Fitting a minibinder to a helical surface of mixed charge

The site on this SurA N-terminal domain-containing protein from Paenibacillus poses an awkward chemical problem. Its helices mix oily side chains with acidic and basic ones, so a binder has to cover the greasy parts without stranding a charge away from water or a partner.

The target sequence is: MINKLQNNKNALSSISDDALIDEMVKKELTVSHAKKLGIQVSAQEVDAVTQQERSLLNNPSITGEDNETVREIMKHRIRITGLSDEEFWKSNETRKEYEKALLMGKLFDKLVAEGKIEKDGASFGVFQNSLLVSSKGKVTVNKNALNN

The starting design, a three-helix minibinder of 74 residues, is: MSKEEAERLFEAALSRIEEAEEKGGKNSESYRALREVLEKNSDRIIGLLERSGYSSDDSESARALFNLLSMLLS

Predicted starting complex, target first:
Amino acid sequence: MINKLQNNKNALSSISDDALIDEMVKKELTVSHAKKLGIQVSAQEVDAVTQQERSLLNNPSITGEDNETVREIMKHRIRITGLSDEEFWKSNETRKEYEKALLMGKLFDKLVAEGKIEKDGASFGVFQNSLLVSSKGKVTVNKNALNN
Amino acid sequence: MSKEEAERLFEAALSRIEEAEEKGGKNSESYRALREVLEKNSDRIIGLLERSGYSSDDSESARALFNLLSMLLS
């Protein structure tokens, strides 16, 4: 029994690392693609989005189970950093993450406007996965479609 | 992202939090509290992750969650 539990823990840890790696790579490929298309984000846009997110998460009058859950997560996440609320929201780490989110959102909007994807997360997810597949140097689907 | 991808990301975040909690130290209580929030709200969090990072029109809660977990995992 104990050995099975230890083996399951090791297997779960391995799965978690693979999922983390996949999401990190996909996120960076998406950001890189946005930049290649000339999409830019200004410091003022980062200021605006971080102020908006800070206000959402710190304002108890903004209710709803989603907001309350994220607010609780934020409380402990910020505590772990040892930073004050002000320091967290102005930190380079936080600002870089929101800059990436803005780049991805602008890319999404551009692809929708160009008719390349539908306006939904699943369609964007398919596009992002295509970036991951292409980064591995394979053109398998297109070659099969061109077969003969 | 797909529900399966959101579930994998949630499990990765939970695993990292559990590892940090097991190490102990000054942040051990905060990591435990975070683990308890994630476990209690797993379906909601997975749903938020499915919607996160895909549109400028996304719920601000979904975007905030994705960024907070990304910072935790990085």

Each round mutates the best design so far. All structures and binding changes here come from computer prediction, and none is measured.

In round 1, do L9N, L38I, S56R and N67Y together favour binding or disfavour it? They are predicted to disfavour it heavily. Beforehand, binder L38 rests against target I73 and binder N67 against target Y98, while L9 and S56 make little or no contact. The variant cannot be placed reliably on the target, and none of the four mutations can be singled out.

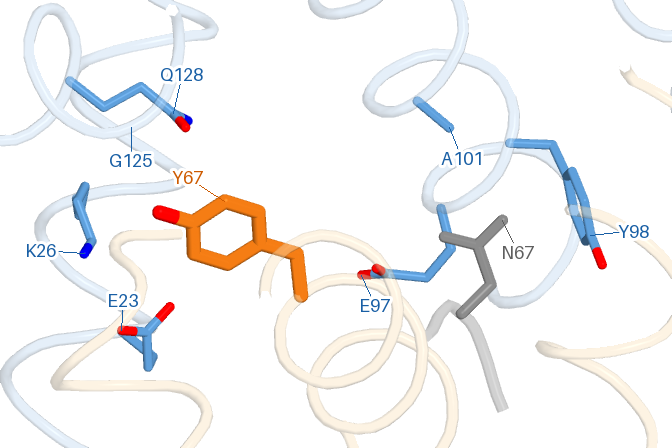
N67Y laid onto the earlier pose, with the old side chain gray, the new one orange, and target residues including E97, Y98 and A101 blue. Dashes in these pictures mark polar contacts in a single prediction; the description keeps to bonds found in a majority of the models.

Is the L48M variant of round 2 a stronger or weaker binder? Neither: it is modelled about on par with the start. On the binder's second helix, leucine touches target D66, and the more flexible methionine also reaches target T69 and V70. The wider reach brings no evident benefit, so leucine stays.

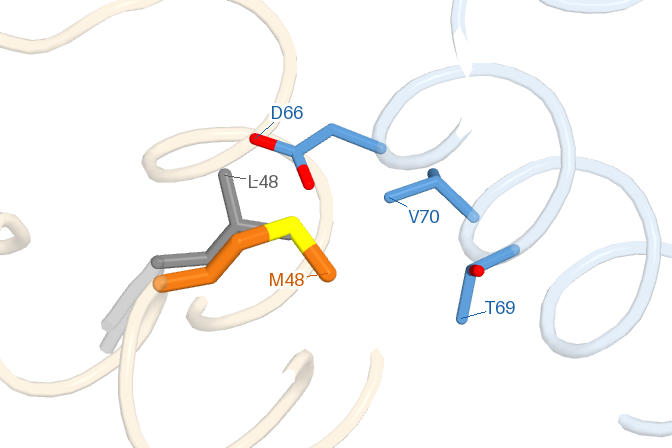
L48M beside target D66, T69 and V70.

Suppose E11W, A33V, V37D and L65F are introduced in round 3. What happens to binding? It probably weakens a great deal. Binder E11 and L65 only graze the target, whereas A33 lies against target H76 and V37 against target E72 and I73. No dependable pose emerges afterwards. An aspartate beside target E72 could be repelled, but three other mutations share the suspicion.

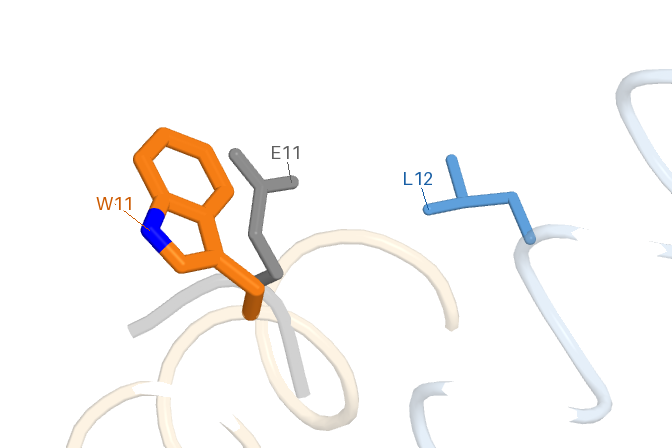
E11W overlaid on the earlier pose, near target L12.

Does S61I, in round 4, gain or lose affinity? It loses a lot of predicted affinity. Binder S61, on the third helix, forms a hydrogen bond with target N67. Isoleucine has no hydroxyl to offer and needs more room, and either difference might explain why the variant finds no convincing fit.

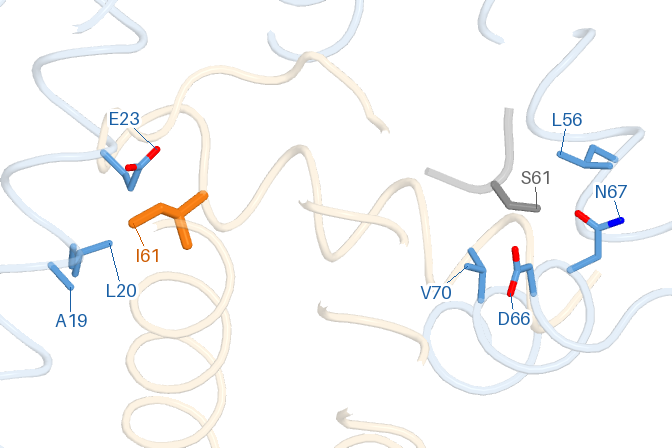
S61I on the earlier pose, with target residues including D66, N67 and V70.

In round 5, do M1S, E5K, L38Y and N41Q leave binding better or worse? Far worse, by prediction. Binder M1 hardly meets the target, but E5 has a salt bridge to target K26, and L38 and N41 lean on target I73 and T69. The charge reversal or the added bulk on the second helix could be responsible, though the new pose is too uncertain to tell.

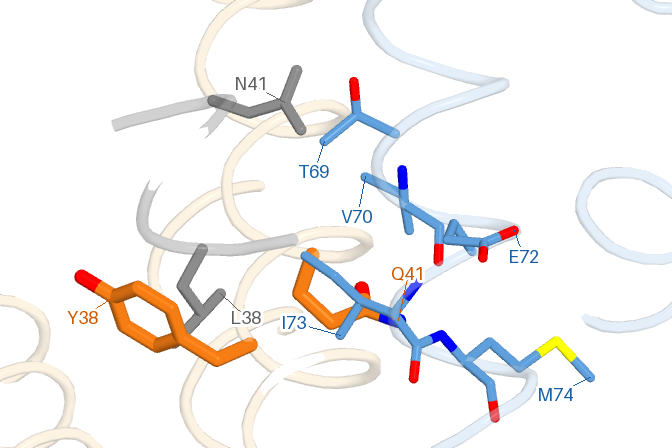
L38Y and N41Q superimposed on the earlier pose, near target T69, V70 and I73.

How does S74Y look for binding in round 6? Unremarkable, with computed binding about unchanged. The serine at the binder's tail has no stable partner, and tyrosine reaches target M24. A contact made from a loose chain end may be worth little, and the mutation is dropped.

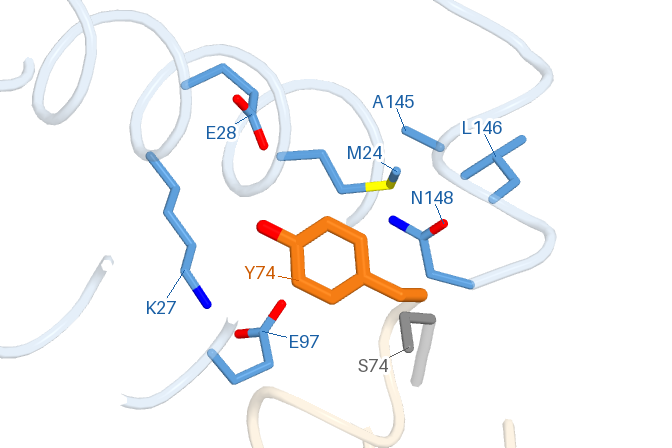
S74Y with nearby target residues, including M24, K27 and E28.

Does V37K help or hinder binding in round 7? It is predicted to hinder it severely, leaving no trustworthy pose. Binder V37 sits midway along the second helix, against target E72 and I73. Lysine might seem a natural partner for the glutamate, but the result suggests that a compact, nonpolar fit against the isoleucine matters more.

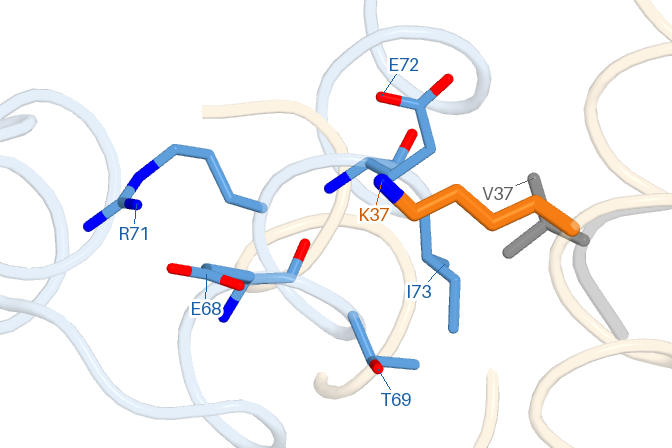
V37K placed on the earlier pose, beside target T69, E72 and I73.

Is round 8's M71P variant stronger or weaker than the best design so far? Much weaker in the model, with no settled placement. Binder M71 nestles among target F88, E93, T94 and E97, and makes a backbone hydrogen bond with target R77. Proline lacks methionine's reach and tends to distort helices, so it plausibly spoils both kinds of contact.

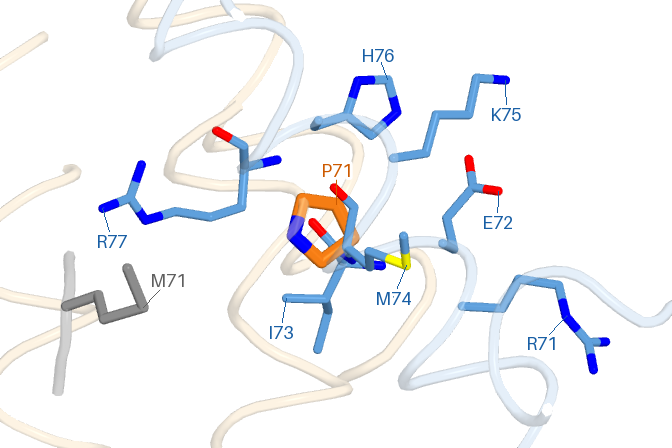
M71P on the earlier pose, with the target stretch from R71 to R77.

If round 9 brings in L9V, V37Q, I45A and E60I, what becomes of binding? It is expected to fall sharply. Binder L9 has no regular partner, but V37 and I45 both cover target I73, and E60 hydrogen-bonds to target Q52. Thinning the nonpolar cover while removing a polar bond could be costly, but there is no reliable pose to check this against.

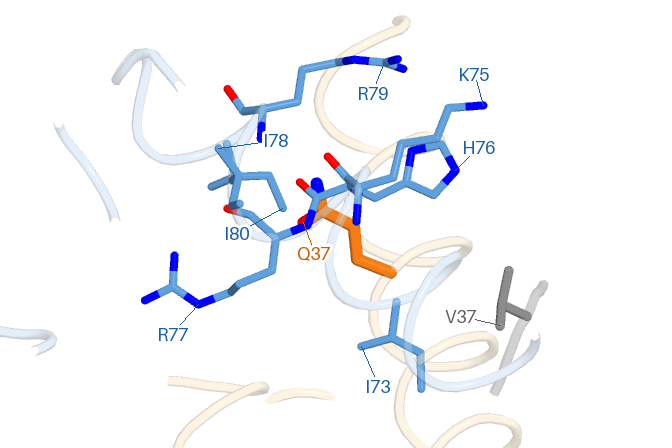
V37Q overlaid on the earlier pose, with target residues including I73, H76 and R77.

Does E60F gain or lose affinity in round 10? The prediction is a large loss. Glutamate on the binder's third helix bonds to target Q52, despite sitting close to the like charge of target E53. With phenylalanine the binder adopts a different pose, and the ring lies against target E93. The polar contact may help to hold the original orientation.

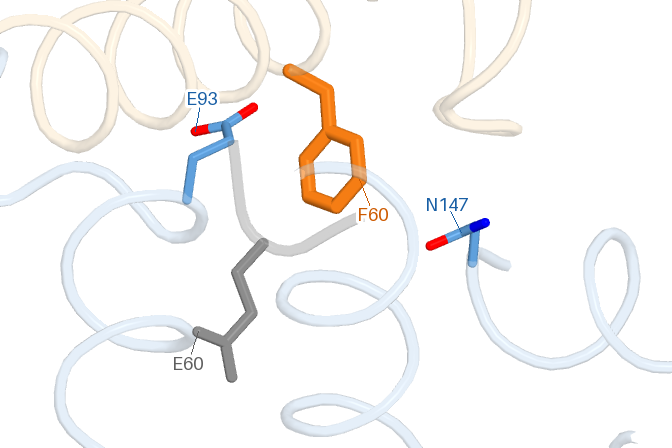
E60F near target E93 and N147, with the old binder laid onto the new pose.

In round 11, does A33E leave binding better or worse? Better, as modelled, and it is carried forward. Alanine on the second helix presses on target H76, while glutamate only brushes target H76 and R79. The pose shifts: binder L34 trades target I73 for I80, binder V37 picks up target H76, and binder A12 replaces L73 against target L20. An acid may suit this basic neighbourhood, though the gain could equally come from the repacking.

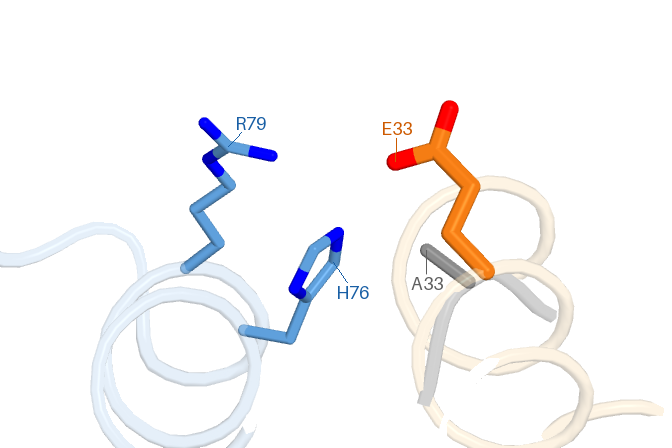
A33E beside target H76 and R79, with the old binder laid onto the new pose.

How does E39D look in round 12, on top of A33E? Predicted binding hardly moves. Neither acid at this second-helix position keeps in touch with the target. New contacts appear elsewhere, including binder F66 against target M104, but they bring no advantage and glutamate stays.

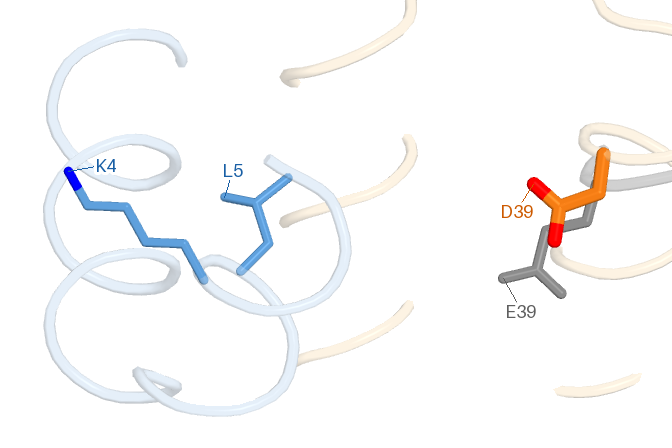
E39D with target K4 and L5.

Does N27M favour or disfavour binding in round 13? Neither, the model suggests. The binder's loop asparagine skims target I80, and methionine just as lightly skims target R79, I80 and G82. Elsewhere one salt bridge forms and another breaks, perhaps cancelling out. The mutation is not kept.

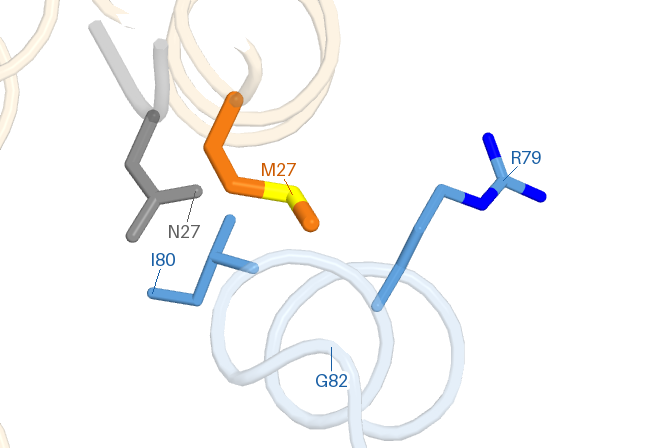
N27M next to target R79, I80 and G82.

With Y31R, R51S, S61T and L65F, is the binder of round 14 stronger or weaker? It is computed to be far weaker. Binder R31 still meets target I80, T61 preserves the hydrogen bond to target N67, and F65 adds target V70 to its contact with I73. Binder S51, however, gives up the salt bridge to target D66. That loss is a reasonable suspect, although this round does not isolate it.

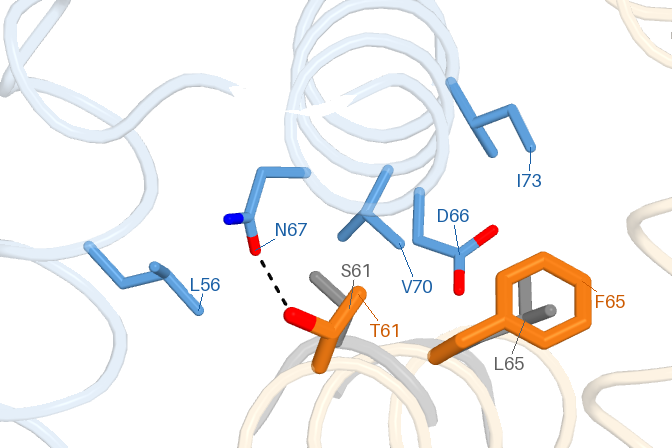
S61T and L65F among target L56, D66, N67, V70 and I73.

Suppose round 15 introduces V37L, N41S, L48R and N67L. How would binding respond? It would probably weaken greatly. In a shifted pose, binder R48 pairs with target D66, and L67 spreads from target Y98 to M74 and E97. But binder position 37 loses target I73 and H76, S41 scarcely reaches target T69, and binder L38 also leaves I73. The new contacts apparently cannot make up for a loosened second helix.

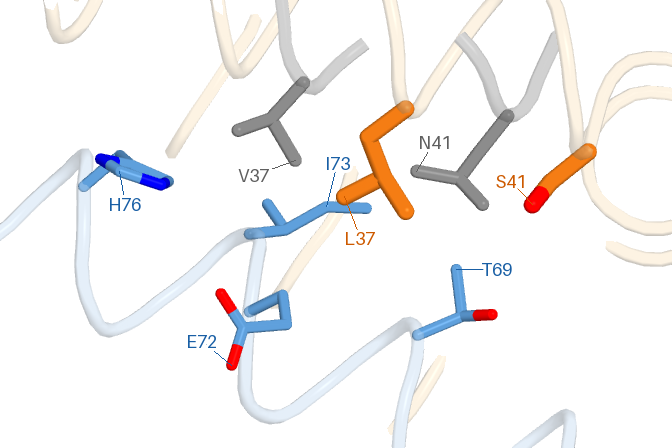
V37L and N41S facing target T69, E72, I73 and H76.

Does E11V gain or lose affinity in round 16? Neither, as predicted affinity stays about level. This first-helix position exchanges a contact with target I15 for one with target L12. It looks like an even trade, and valine is not adopted.

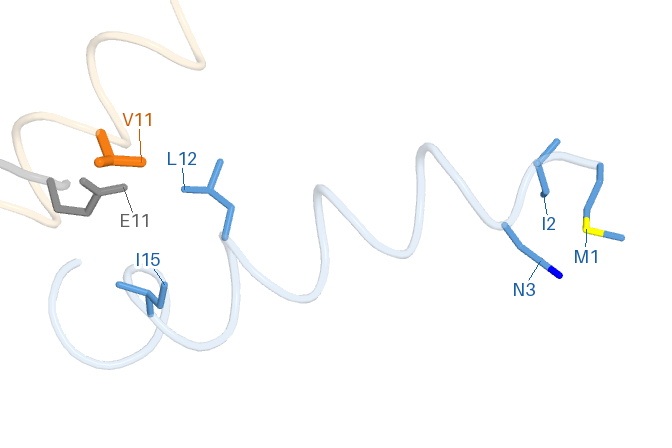
E11V with target residues including L12 and I15.

In round 17, does V37Y bind better or worse than the best design so far? Worse, according to the prediction. Tyrosine keeps target E72 and I73 but loses H76, and as the pose shifts, binder L34 comes off target I80 and binder N41 off target T69. The ring seems too large to let the neighbouring side chains sit as before.

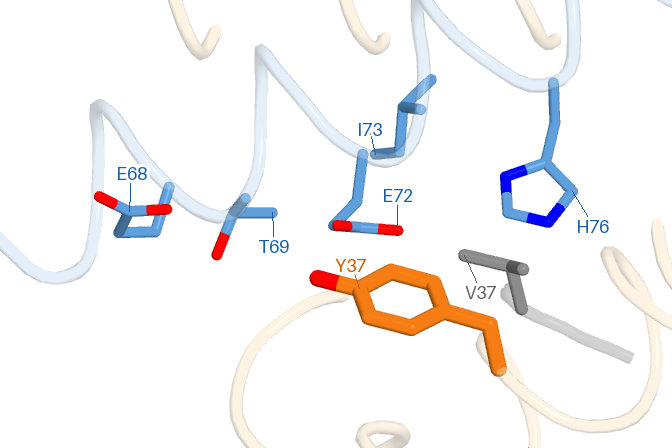
V37Y against target E68, T69, E72, I73 and H76.

How does E5D look for binding in round 18? Promising: modelled binding improves, and it joins A33E in the best design so far. By this stage binder E5, on the first helix, only grazes target G125, and the shorter aspartate grazes target G125 and N129. These faint contacts do not explain the gain.

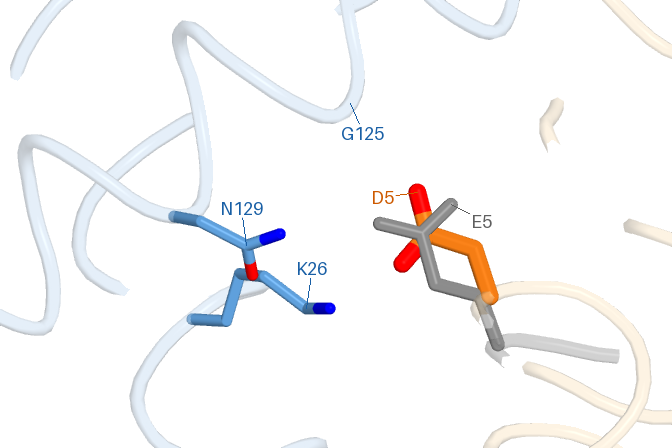
E5D near target K26, G125 and N129.

Do S30A, L34I, L48M and S70Q favour or disfavour binding in round 19? They are predicted to favour it, and all four are kept. Binder A30 retains target R79 and I80, I34 holds target H76 but releases I80, and M48 stays on target D66. Binder Q70 keeps a backbone hydrogen bond with target K27 and replaces serine's side-chain bond with packing.

Nearby, binder E29 takes over from E33 as the partner of target R79, and binder N27 settles onto target I80, while binder L38 loses target I73. Alanine and glutamine both suit helices better than serine, which may help. No single mutation can take the credit, and L48M alone is neutral in the starting design.

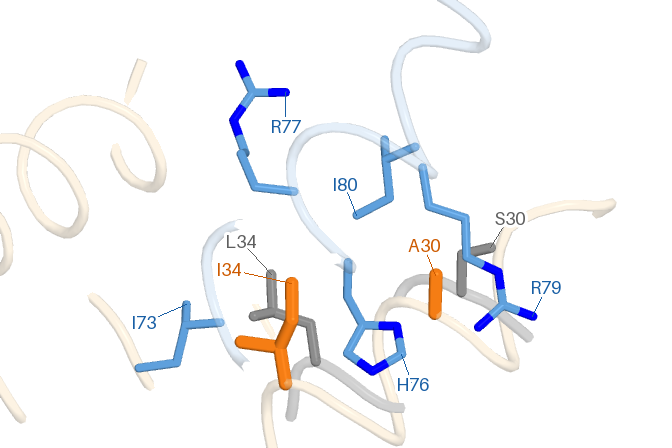
L34I and S30A alongside target I73, H76, R77, R79 and I80.

The best design overall carries E5D, S30A, A33E, L34I, L48M and S70Q. It is predicted to bind far better than the start, with a confidently modelled interface.

Its sequence is: MSKEDAERLFEAALSRIEEAEEKGGKNSEAYREIREVLEKNSDRIIGMLERSGYSSDDSESARALFNLLQMLLS

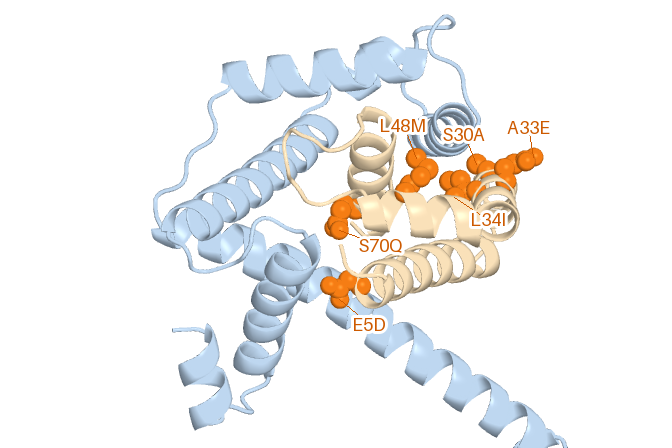
The whole final complex, with the target pale blue, the binder pale orange and the side chains that differ from the start as orange spheres.

The predictions favour a binder whose second helix lies closely along target T69, I73, H76 and I80, using A30, Y31, E33, I34, V37, N41 and I45. Binder position 37 appears to need something compact and nonpolar. Lysine and tyrosine each do worse than valine, and aspartate, glutamine and leucine appear only in combinations that fare badly. Complementary charges flank this strip, with binder E29 and E33 near target R79 and H76, and binder R44 and R51 at the acidic patch formed by target E65 and D66.

Beyond that helix, binder Y54 sits among target M104, F108 and F124, binder L68 covers target I73, M74 and R77, and binder M71 meets target E97 and Y98. The predictions favour keeping polar side chains at binder positions 60 and 61, where bulky hydrophobic replacements are very costly, and avoiding proline at 71. They give little reward for extra contacts alone, so the fit of the second and third helices is the first thing to protect.